Nanobody designs against the enamine deaminase RidA

The target was RidA, a bacterial enamine deaminase. The site lay along one of its helices and took in the flanking loops and part of a second helix.

Target sequence: MFYKLKSYFFCNLHFFEESDKVKRINLSSEYEKSRSYSSAVVSEGGRTIWLAGHFATEETTGKSLIGDFDGQVRSVFHKLSVTLAQVDASLSDIVSMTCFITDVTNNIRFVEIRKEFFQNDKFPASALVTVSALNRPEMLIEIQAVAVSKS

Starting nanobody: EVQLVESGGGLVQPGGSLRLSCAASGFTFRRYVMGWFRQAPGQEREFVAWILALDGISYYSDSAKGRFTISRDNAKNTVYLQMNSLKPEDTGVYFCAKDDTRGPGGSRFASWGQGTQVTVSS

A model of the two together, with the target as the first chain:
């Protein structure tokens, strides 16, 4: 009883130091890295951030992005970064995403642009899914994601 | 009160360099995307660059790529624009901007400084 309480307290102190840092492992092959994703991301510690779907049909200046797939993708990542920064997190904290596009021929462009937003080949787990439509006809992409950041 | 104060503008010869600074106050600077925009006489304000809050990732207009560098110092609440290889078409008022956009649907830079004049002489 008393030994278990002391062991638990010592483990909590040691675990507290470790829980201030997020341990993360990206399980990805060279093929998966070439397509800007990981088969899996293992995370331990930290807090989980559940992101709603993000889309962008205008730039931050109000300029229209209608018909502009590349612009919409970059603006979606911009918006994800803004949302994450409100809780002291960044794009590098994203562990998983589901990416919805409306035209399958944009799959390679999406994969290439996504590389611009993740460092050191540390890419999230991902599904890239083509759908017939999104919530508004001008939407060419929407991304829903999960992040894990330090406390 | 959000305040953005640009400095570092001036008159420069073609091919020259300038470094613009924007001192920010009245908000938690490290949590916001910051941008630089410019406006030539008789033109609409145009995007130059933005920099993400915590990621360090920057994005540039086609005209700025390779010549301009945006950076930020979150400890000093300051965003910078290093402008190299300046051309007469870079002449204009340069504005620092704070991205007020939140959530998945909206997009807007809504807070601006007064601007600093950059003139590249012919």
């Amino acid at each position: 009883m008393f030994y278990k309480l002391k062991s638990y307290f010592f483990c909590n102190l040691h675990f507290f130091e470790e829980s201030d840092k997020v341990k993360r492992i990206n399980l990805s092959s060279e093929y998966e890295k070439s397509r800007s994703y990981s088969s899996a991301v293992v995370s331990e510690g930290g807090r989980t951030i559940w992101l709603a779907g993000h889309f962008a049909t205008e730039e931050t200046t109000g300029k229209s992005l209608i018909g502009d797939f590349d612009g919409q993708v970059r603006s979606v990542f911009h918006k994800l970064s803004v949302t994450l920064a409100q809780v002291d997190a960044s794009l590098s904290d994203i562990v998983s995403m589901t990416c919805f596009i409306t035209d399958v021929t944009n799959n390679i462009r999406f994969v290439e642009i996504r590389k611009e937003f993740f460092q050191n080949d540390k890419f999230p787990a991902s599904a890239l899914v083509t759908v017939s439509a999104l919530n508004r006809p001008e939407m060419l992409i929407e991304i829903q994601a999960v992040a894990v950041s330090k406390s | 009160e959000v305040q953005l104060v640009e400095s570092g503008g001036g008159l420069v010869q073609p091919g020259g360099s300038l470094r613009l600074s924007c001192a920010a106050s009245g908000f938690t600077f490290r949590r916001y995307v910051m941008g630089w925009f410019r406006q030539a006489p008789g033109q609409e304000r145009e995007f130059v660059a933005w920099i993400l809050a915590l990621d360090g990732i920057s994005y540039y207009s086609d005209s700025a790529k390779g010549r301009f560098t945006i950076s930020r110092d979150n400890a000093k609440n300051t965003v910078y624009l290093q402008m190299n290889s300046l051309k007469p078409e870079d002449t204009g008022v340069y504005f620092c901007a704070k991205d007020d956009t939140r959530g998945p649907g909206g997009s807007r830079f809504a807070s601006w400084g007064q601007g600093t004049q950059v003139t590249v002489s012919s």

All structures and binding effects here came from model predictions, and experiments might show otherwise. Numbering is sequential along each chain, with no antibody scheme applied.

At the start, the binder's CDR1 arginines R30 and R31 formed salt bridges with target D88. CDR2 lay against target R74, H78, S81, F117 and the D88 to L91 loop, while CDR3 reached target H54, T60, H78 and K79. Each design was made from, and compared with, the best so far, called the parent sequence.

1. L52→I + S107→G was predicted to impair binding. In the parent sequence, L52 in CDR2 rested against target S81, and S107 in CDR3 against target K79. The variant could not be placed reliably, so no new contacts were available to explain the loss.

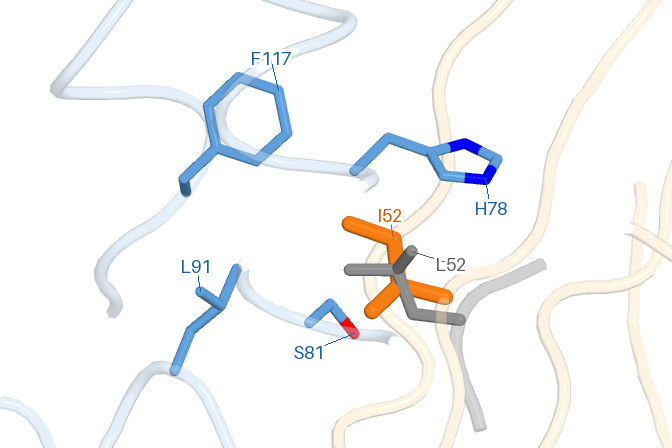
L52→I near target H78, S81 and F117, with the old side chain gray, the new one orange and target residues blue. Throughout, dashed lines are the polar contacts of just the one model drawn; the text counts only contacts that most of the models share.

2. Y59→W + T101→W + P104→V was predicted to be beneficial and became the parent sequence. In CDR3, T101 had only grazed target V82, whereas W101 lay against V82 and T83 and hydrogen-bonded to T83. W59 in CDR2 kept the contact with target R74, and V104 in CDR3 kept that with target H54. Binder L52 and L54 gained packing with target F117 and A85, while binder F109 left target H78. The broad indole at 101 plausibly helped by covering more of the helix, but no edit was isolated.

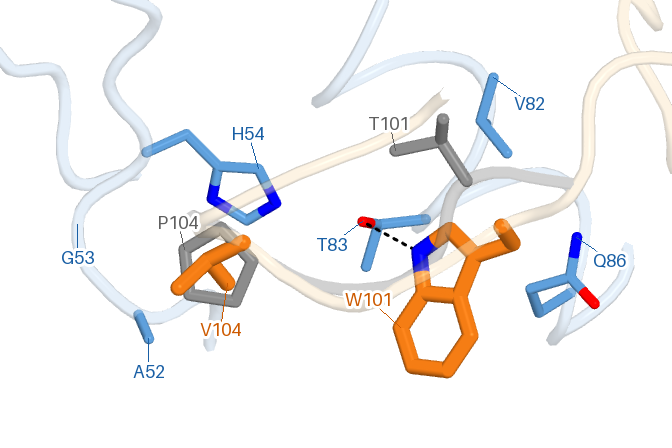
P104→V and T101→W with target H54, V82, T83 and Q86.

3. With R31→F in CDR1, computed binding went down. Phenylalanine still lay against target A85 and Q86, but the salt bridge to D88 and the backbone hydrogen bond to Q86 were gone. Nonpolar contact alone seemed a poor substitute for a positive charge beside this acidic residue.

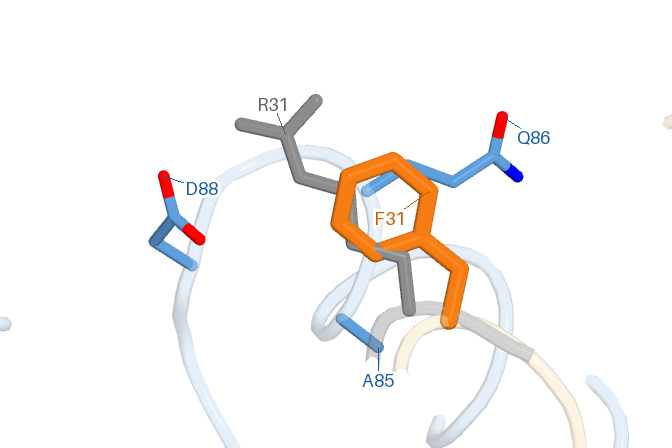
R31→F beside target A85, Q86 and D88.

4. D55→T in CDR2 was predicted to be strongly deleterious. The aspartate had nestled against target S90 and L91, hydrogen-bonding to S81, S90 and the L91 backbone. No dependable pose emerged for the variant. A carboxylate can accept several hydrogen bonds at once, and the single hydroxyl of threonine probably could not replace it.

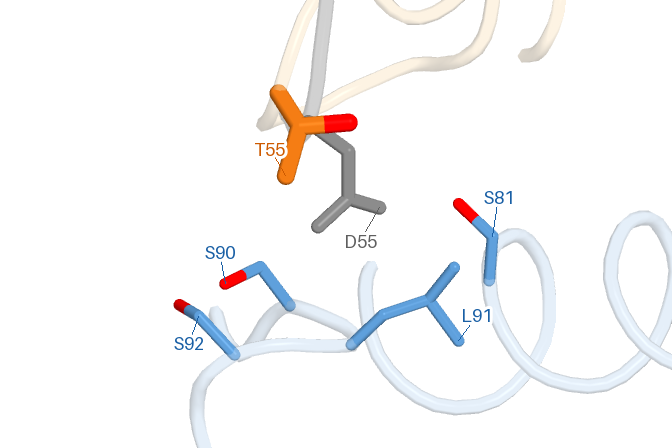
D55→T laid onto the earlier design's pose, with target S81, S90 and L91.

5. D55→L + W59→G + F109→Y greatly reduced predicted binding. Leucine removed the group that bonded to target S81, S90 and L91, and glycine removed the ring that met target R74. F109 in CDR3 had only skimmed target T60 and T61. The variant's placement was uncertain; losing D55 was a likely contributor, given design 4.

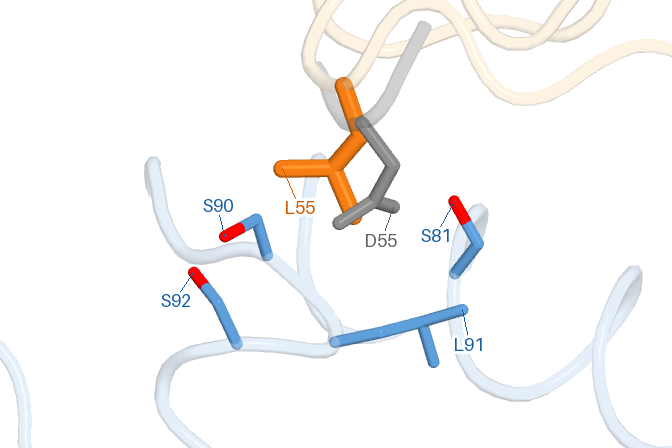
D55→L superimposed on the earlier design's pose, near target S81, S90 and L91.

6. R31→K + V104→G was predicted to weaken binding. Lysine preserved the packing against target A85 and Q86 and the D88 salt bridge, and added a hydrogen bond to the Q86 backbone. Glycine, however, only brushed target H54, where valine had packed. That loss offered the more visible explanation, although a cost from lysine could not be excluded.

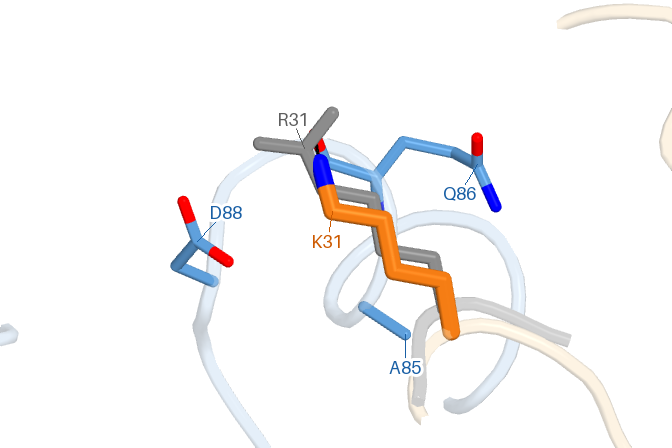
R31→K with target A85, Q86 and D88.

7. After W101→H in CDR3, computed binding went down. Histidine retained the contact with target V82 and the hydrogen bond to T83, but no longer packed against T83. This suggested that the larger surface of tryptophan mattered beyond its hydrogen bond.

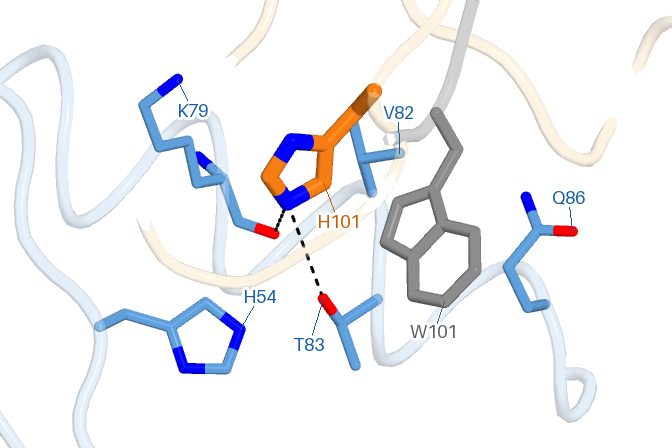
W101→H among target K79, V82, T83 and Q86.

8. V104→A in CDR3 was predicted to strengthen binding greatly and was carried forward. Alanine still met target H54, and its backbone now hydrogen-bonded to that of target F55. Binder R108 gained packing against target T60 and S75 and a hydrogen bond to S75. A methyl group may have let the loop settle closer than branched valine allowed, while keeping the contact that glycine lacked. The T60 contact alone was an unlikely cause, having also appeared in designs 3, 6 and 7.

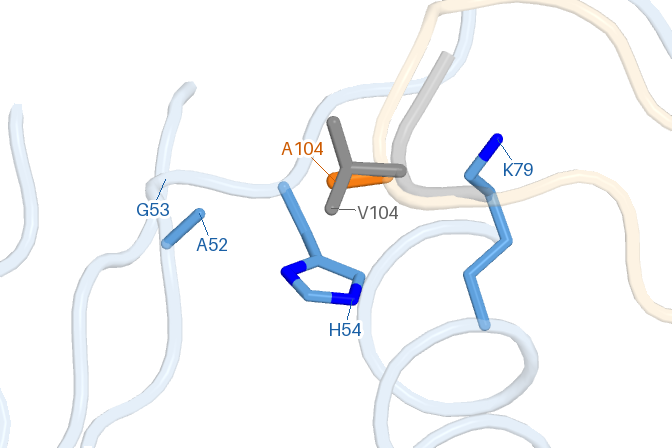
V104→A beside target A52, G53, H54 and K79.

9. W101→I + A104→E + G106→Q, all in CDR3, sharply reduced predicted binding. Tryptophan had covered target V82, T83 and Q86, while isoleucine reached only V82. E104 made no lasting contact, giving up target H54 and F55. Q106 leaned on target F55 but lost the backbone hydrogen bonds that glycine had made with T57 and E58, and binder R108 lost its bond to target S75. Longer side chains may have disturbed the loop's close fit, though the edits were not separated.

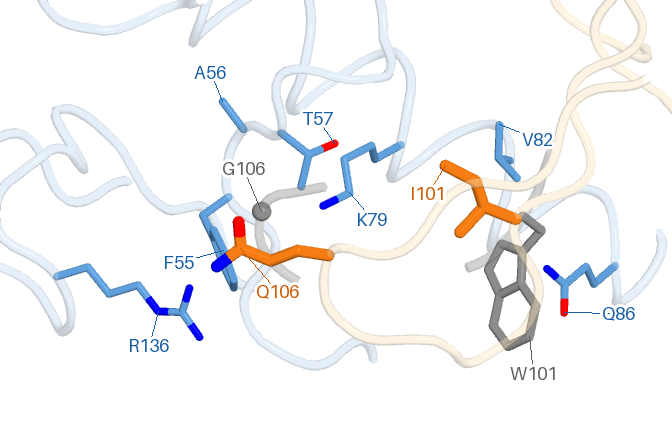
G106→Q and W101→I with target F55, T57, V82 and Q86.

10. R30→L + W101→Y + G105→Y was predicted to impair binding severely. In CDR1, leucine gave up the salt bridge with target D88. In CDR3, Y101 reproduced tryptophan's contacts with target V82, T83 and Q86, and Y105 kept the backbone hydrogen bond to target K79. Binder Y32 lost its packing with target V82, and binder R108 its packing with target S75 and bond to H78. Lost charge or a crowded loop could have contributed, but the contacts did not clearly explain so large a drop.

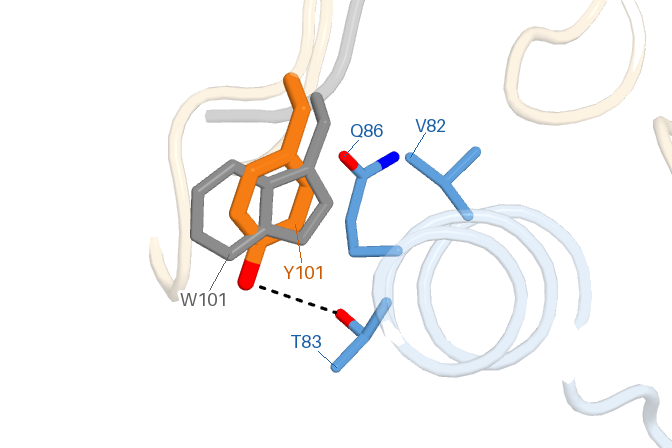
W101→Y against target V82, T83 and Q86.

11. S107→P in CDR3 was predicted to be roughly neutral, and the parent sequence stayed as it was. The serine backbone had hydrogen-bonded to target K79, whereas proline made only glancing contact with target E58. Binder W59 also left target R74. Either these contacts contributed little, or the stiffness of proline offset their loss.

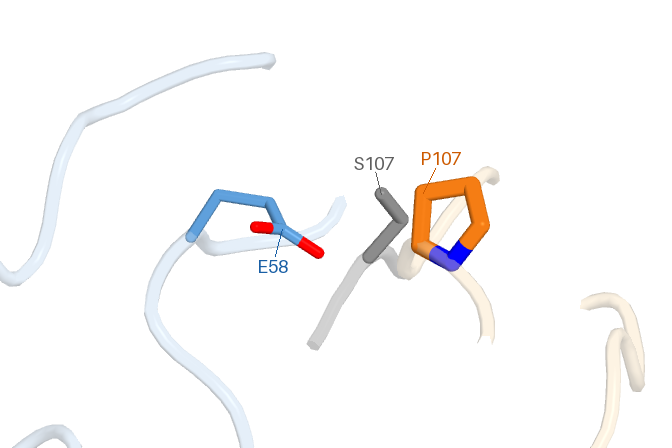
S107→P near target E58.

12. With R31→V + W59→D + D99→M, predicted binding was reduced. V31 kept its contact with target A85 and backbone bond to Q86, but lost the Q86 packing and D88 salt bridge. D59 traded packing for a salt bridge with target R74, yet sat near the like-charged E116. In CDR3, M99 lay against target H78, K79 and V82, where aspartate had made little contact, while binder R108 lost hold of target S75. The new contacts apparently failed to make up for the losses and the repulsion.

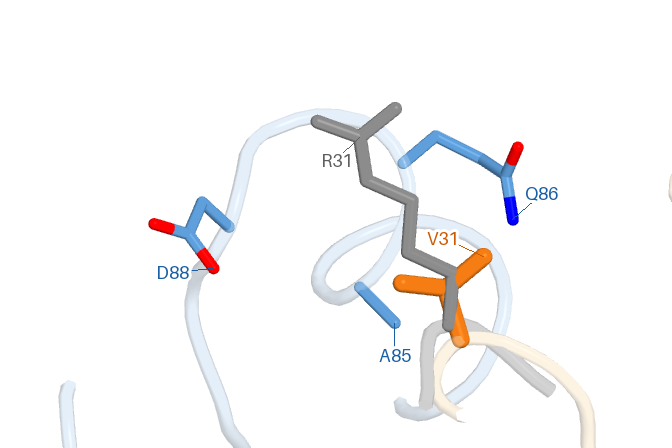
R31→V next to target A85, Q86 and D88.

13. V33→T + I57→S + F109→W sent computed binding far down. V33 in CDR1 had rested on target V82 and I57 in CDR2 on target F117 and Q119, while F109 had scarcely reached target T60. The variant had no trustworthy pose. Hydroxyls at two largely nonpolar contacts, or extra bulk at 109, were possible causes.

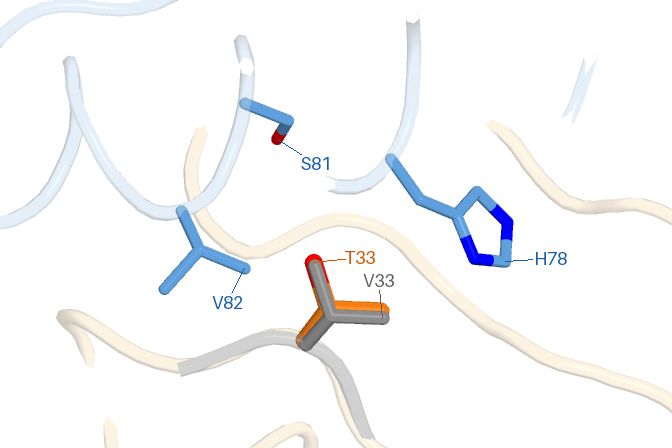
V33→T laid onto the earlier design's pose, with target H78, S81 and V82.

14. R31→Y + D55→T was predicted to be highly deleterious. The edits removed both the charge that paired with target D88 and the carboxylate that bonded to target S90 and the L91 backbone. The new arrangement could not be modelled reliably, but the outcome agreed with design 4, where D55→T alone caused a large loss.

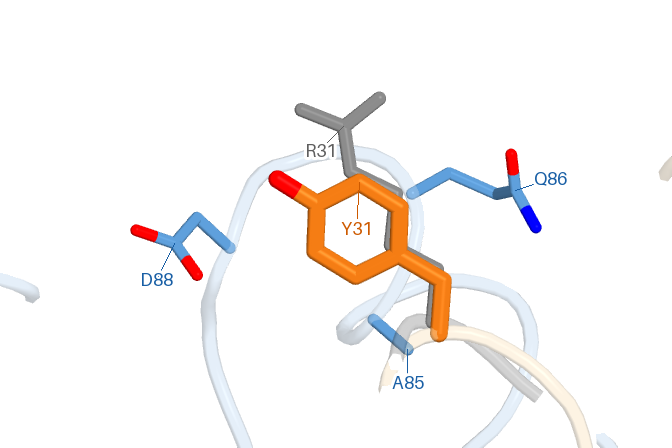
R31→Y with target A85, Q86 and D88.

15. L52→K + L54→I + F109→G was predicted to weaken binding greatly. In CDR2, L52 had sat among target H78, S81 and F117, and L54 against target D88 and A89. No clear pose was found. Lysine may have been costly to bury, and F109, despite little target contact, may have supported the shape of CDR3.

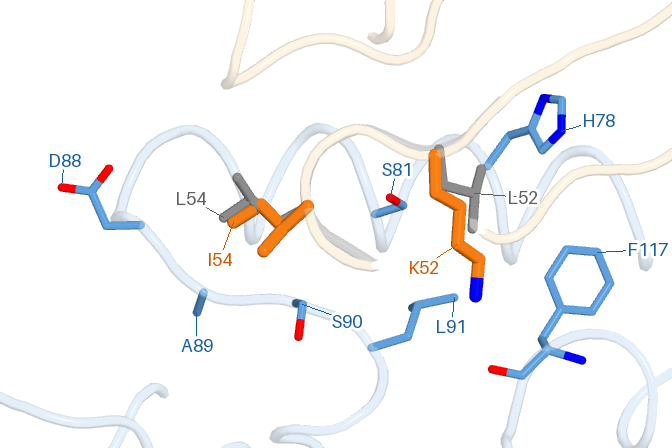
L52→K and L54→I overlaid on the earlier design's pose, with target H78, S81, D88, A89 and F117.

16. With V33→A + W59→Q, computed binding went up, and the design became the parent sequence. In CDR1, A33 contacted target H78 where valine had contacted V82. In CDR2, Q59 hydrogen-bonded to target E116 and lay against F117, replacing tryptophan's contact with R74. A neutral amide can donate a hydrogen bond to glutamate without the repulsion that aspartate faced, which may have helped, but either edit could have supplied the gain.

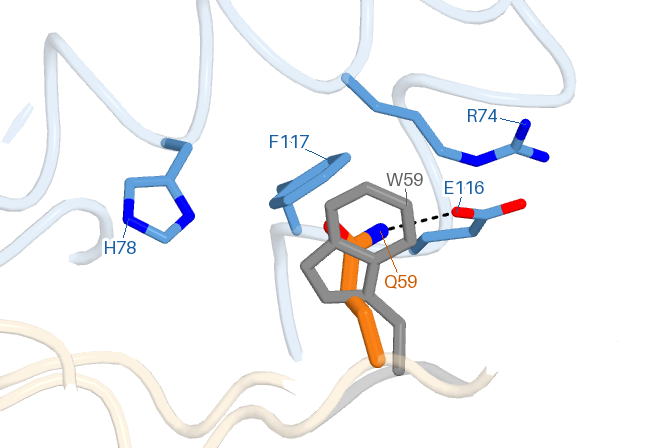
W59→Q among target R74, H78, E116 and F117.

17. L54→G + Q59→Y + W101→S was predicted to impair binding. G54 lost leucine's packing with target A85 and D88, and S101 lost tryptophan's hold on target V82, T83 and Q86. Y59 gave up the bond to target E116 but lay against R74, H78 and F117 and hydrogen-bonded to H78. Binder R31 and Y32 lost their hydrogen bonds to target Q86, and binder K65 came near the like-charged target R74. These costs probably outweighed the added tyrosine contacts.

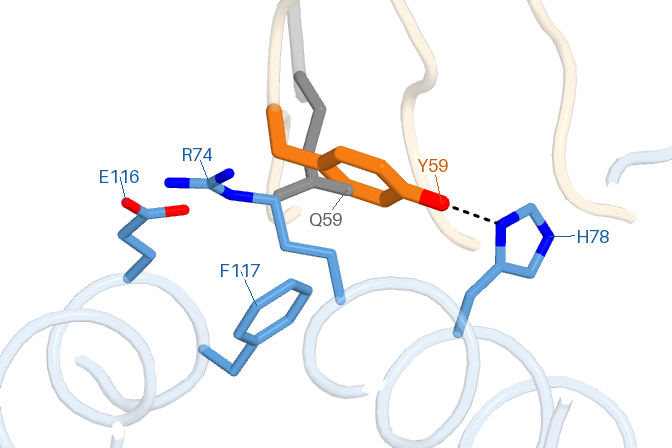
Q59→Y with target R74, H78, E116 and F117.

Design 16 was the best overall. It carried V33→A + Y59→Q + T101→W + P104→A relative to the start, its predicted binding was greatly improved, and its interface was modelled with confidence.

Final nanobody: EVQLVESGGGLVQPGGSLRLSCAASGFTFRRYAMGWFRQAPGQEREFVAWILALDGISQYSDSAKGRFTISRDNAKNTVYLQMNSLKPEDTGVYFCAKDDWRGAGGSRFASWGQGTQVTVSS

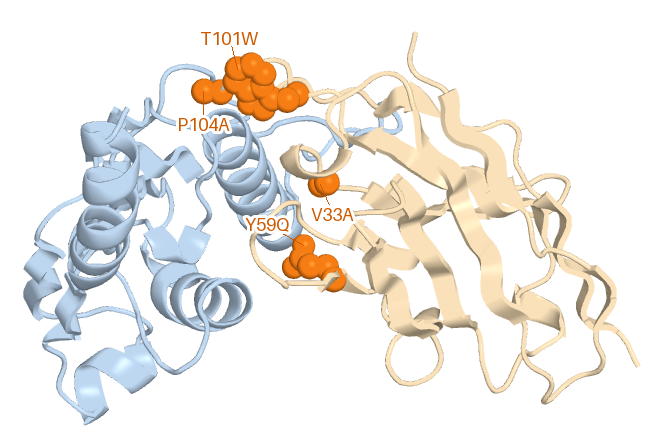
The whole final complex, with the target pale blue, the binder pale orange and side chains that differ from the start as orange spheres.

The predictions favored a binder that covered the target's H78 to Q86 helix and made polar contacts with the loops on either side. At one end, they favored positive charges at binder positions 30 and 31 facing target D88, and aspartate at 55 bonding to target S81 and the L91 backbone. Single edits supported R31 and, most strongly, D55. Over target V82, T83 and Q86, they favored a large ring able to hydrogen-bond at binder position 101, with tryptophan ahead of histidine.

At the other end, they favored small CDR3 residues, above all A104, which together with G106 bonded backbone to backbone with target F55, T57 and E58. Nearby, binder R108 held target S75 and H78. Evidence from combined edits was also consistent with nonpolar side chains at binder positions 52, 54 and 57, alanine at 33, and a neutral amide at 59 facing target E116.

The predictions argued against replacing binder D55, removing the charge at 31 or shrinking W101. Less directly, they disfavored bulky residues at 104 to 106, polar ones at 52 and 57, and changes to F109, each of which was tried only alongside other edits.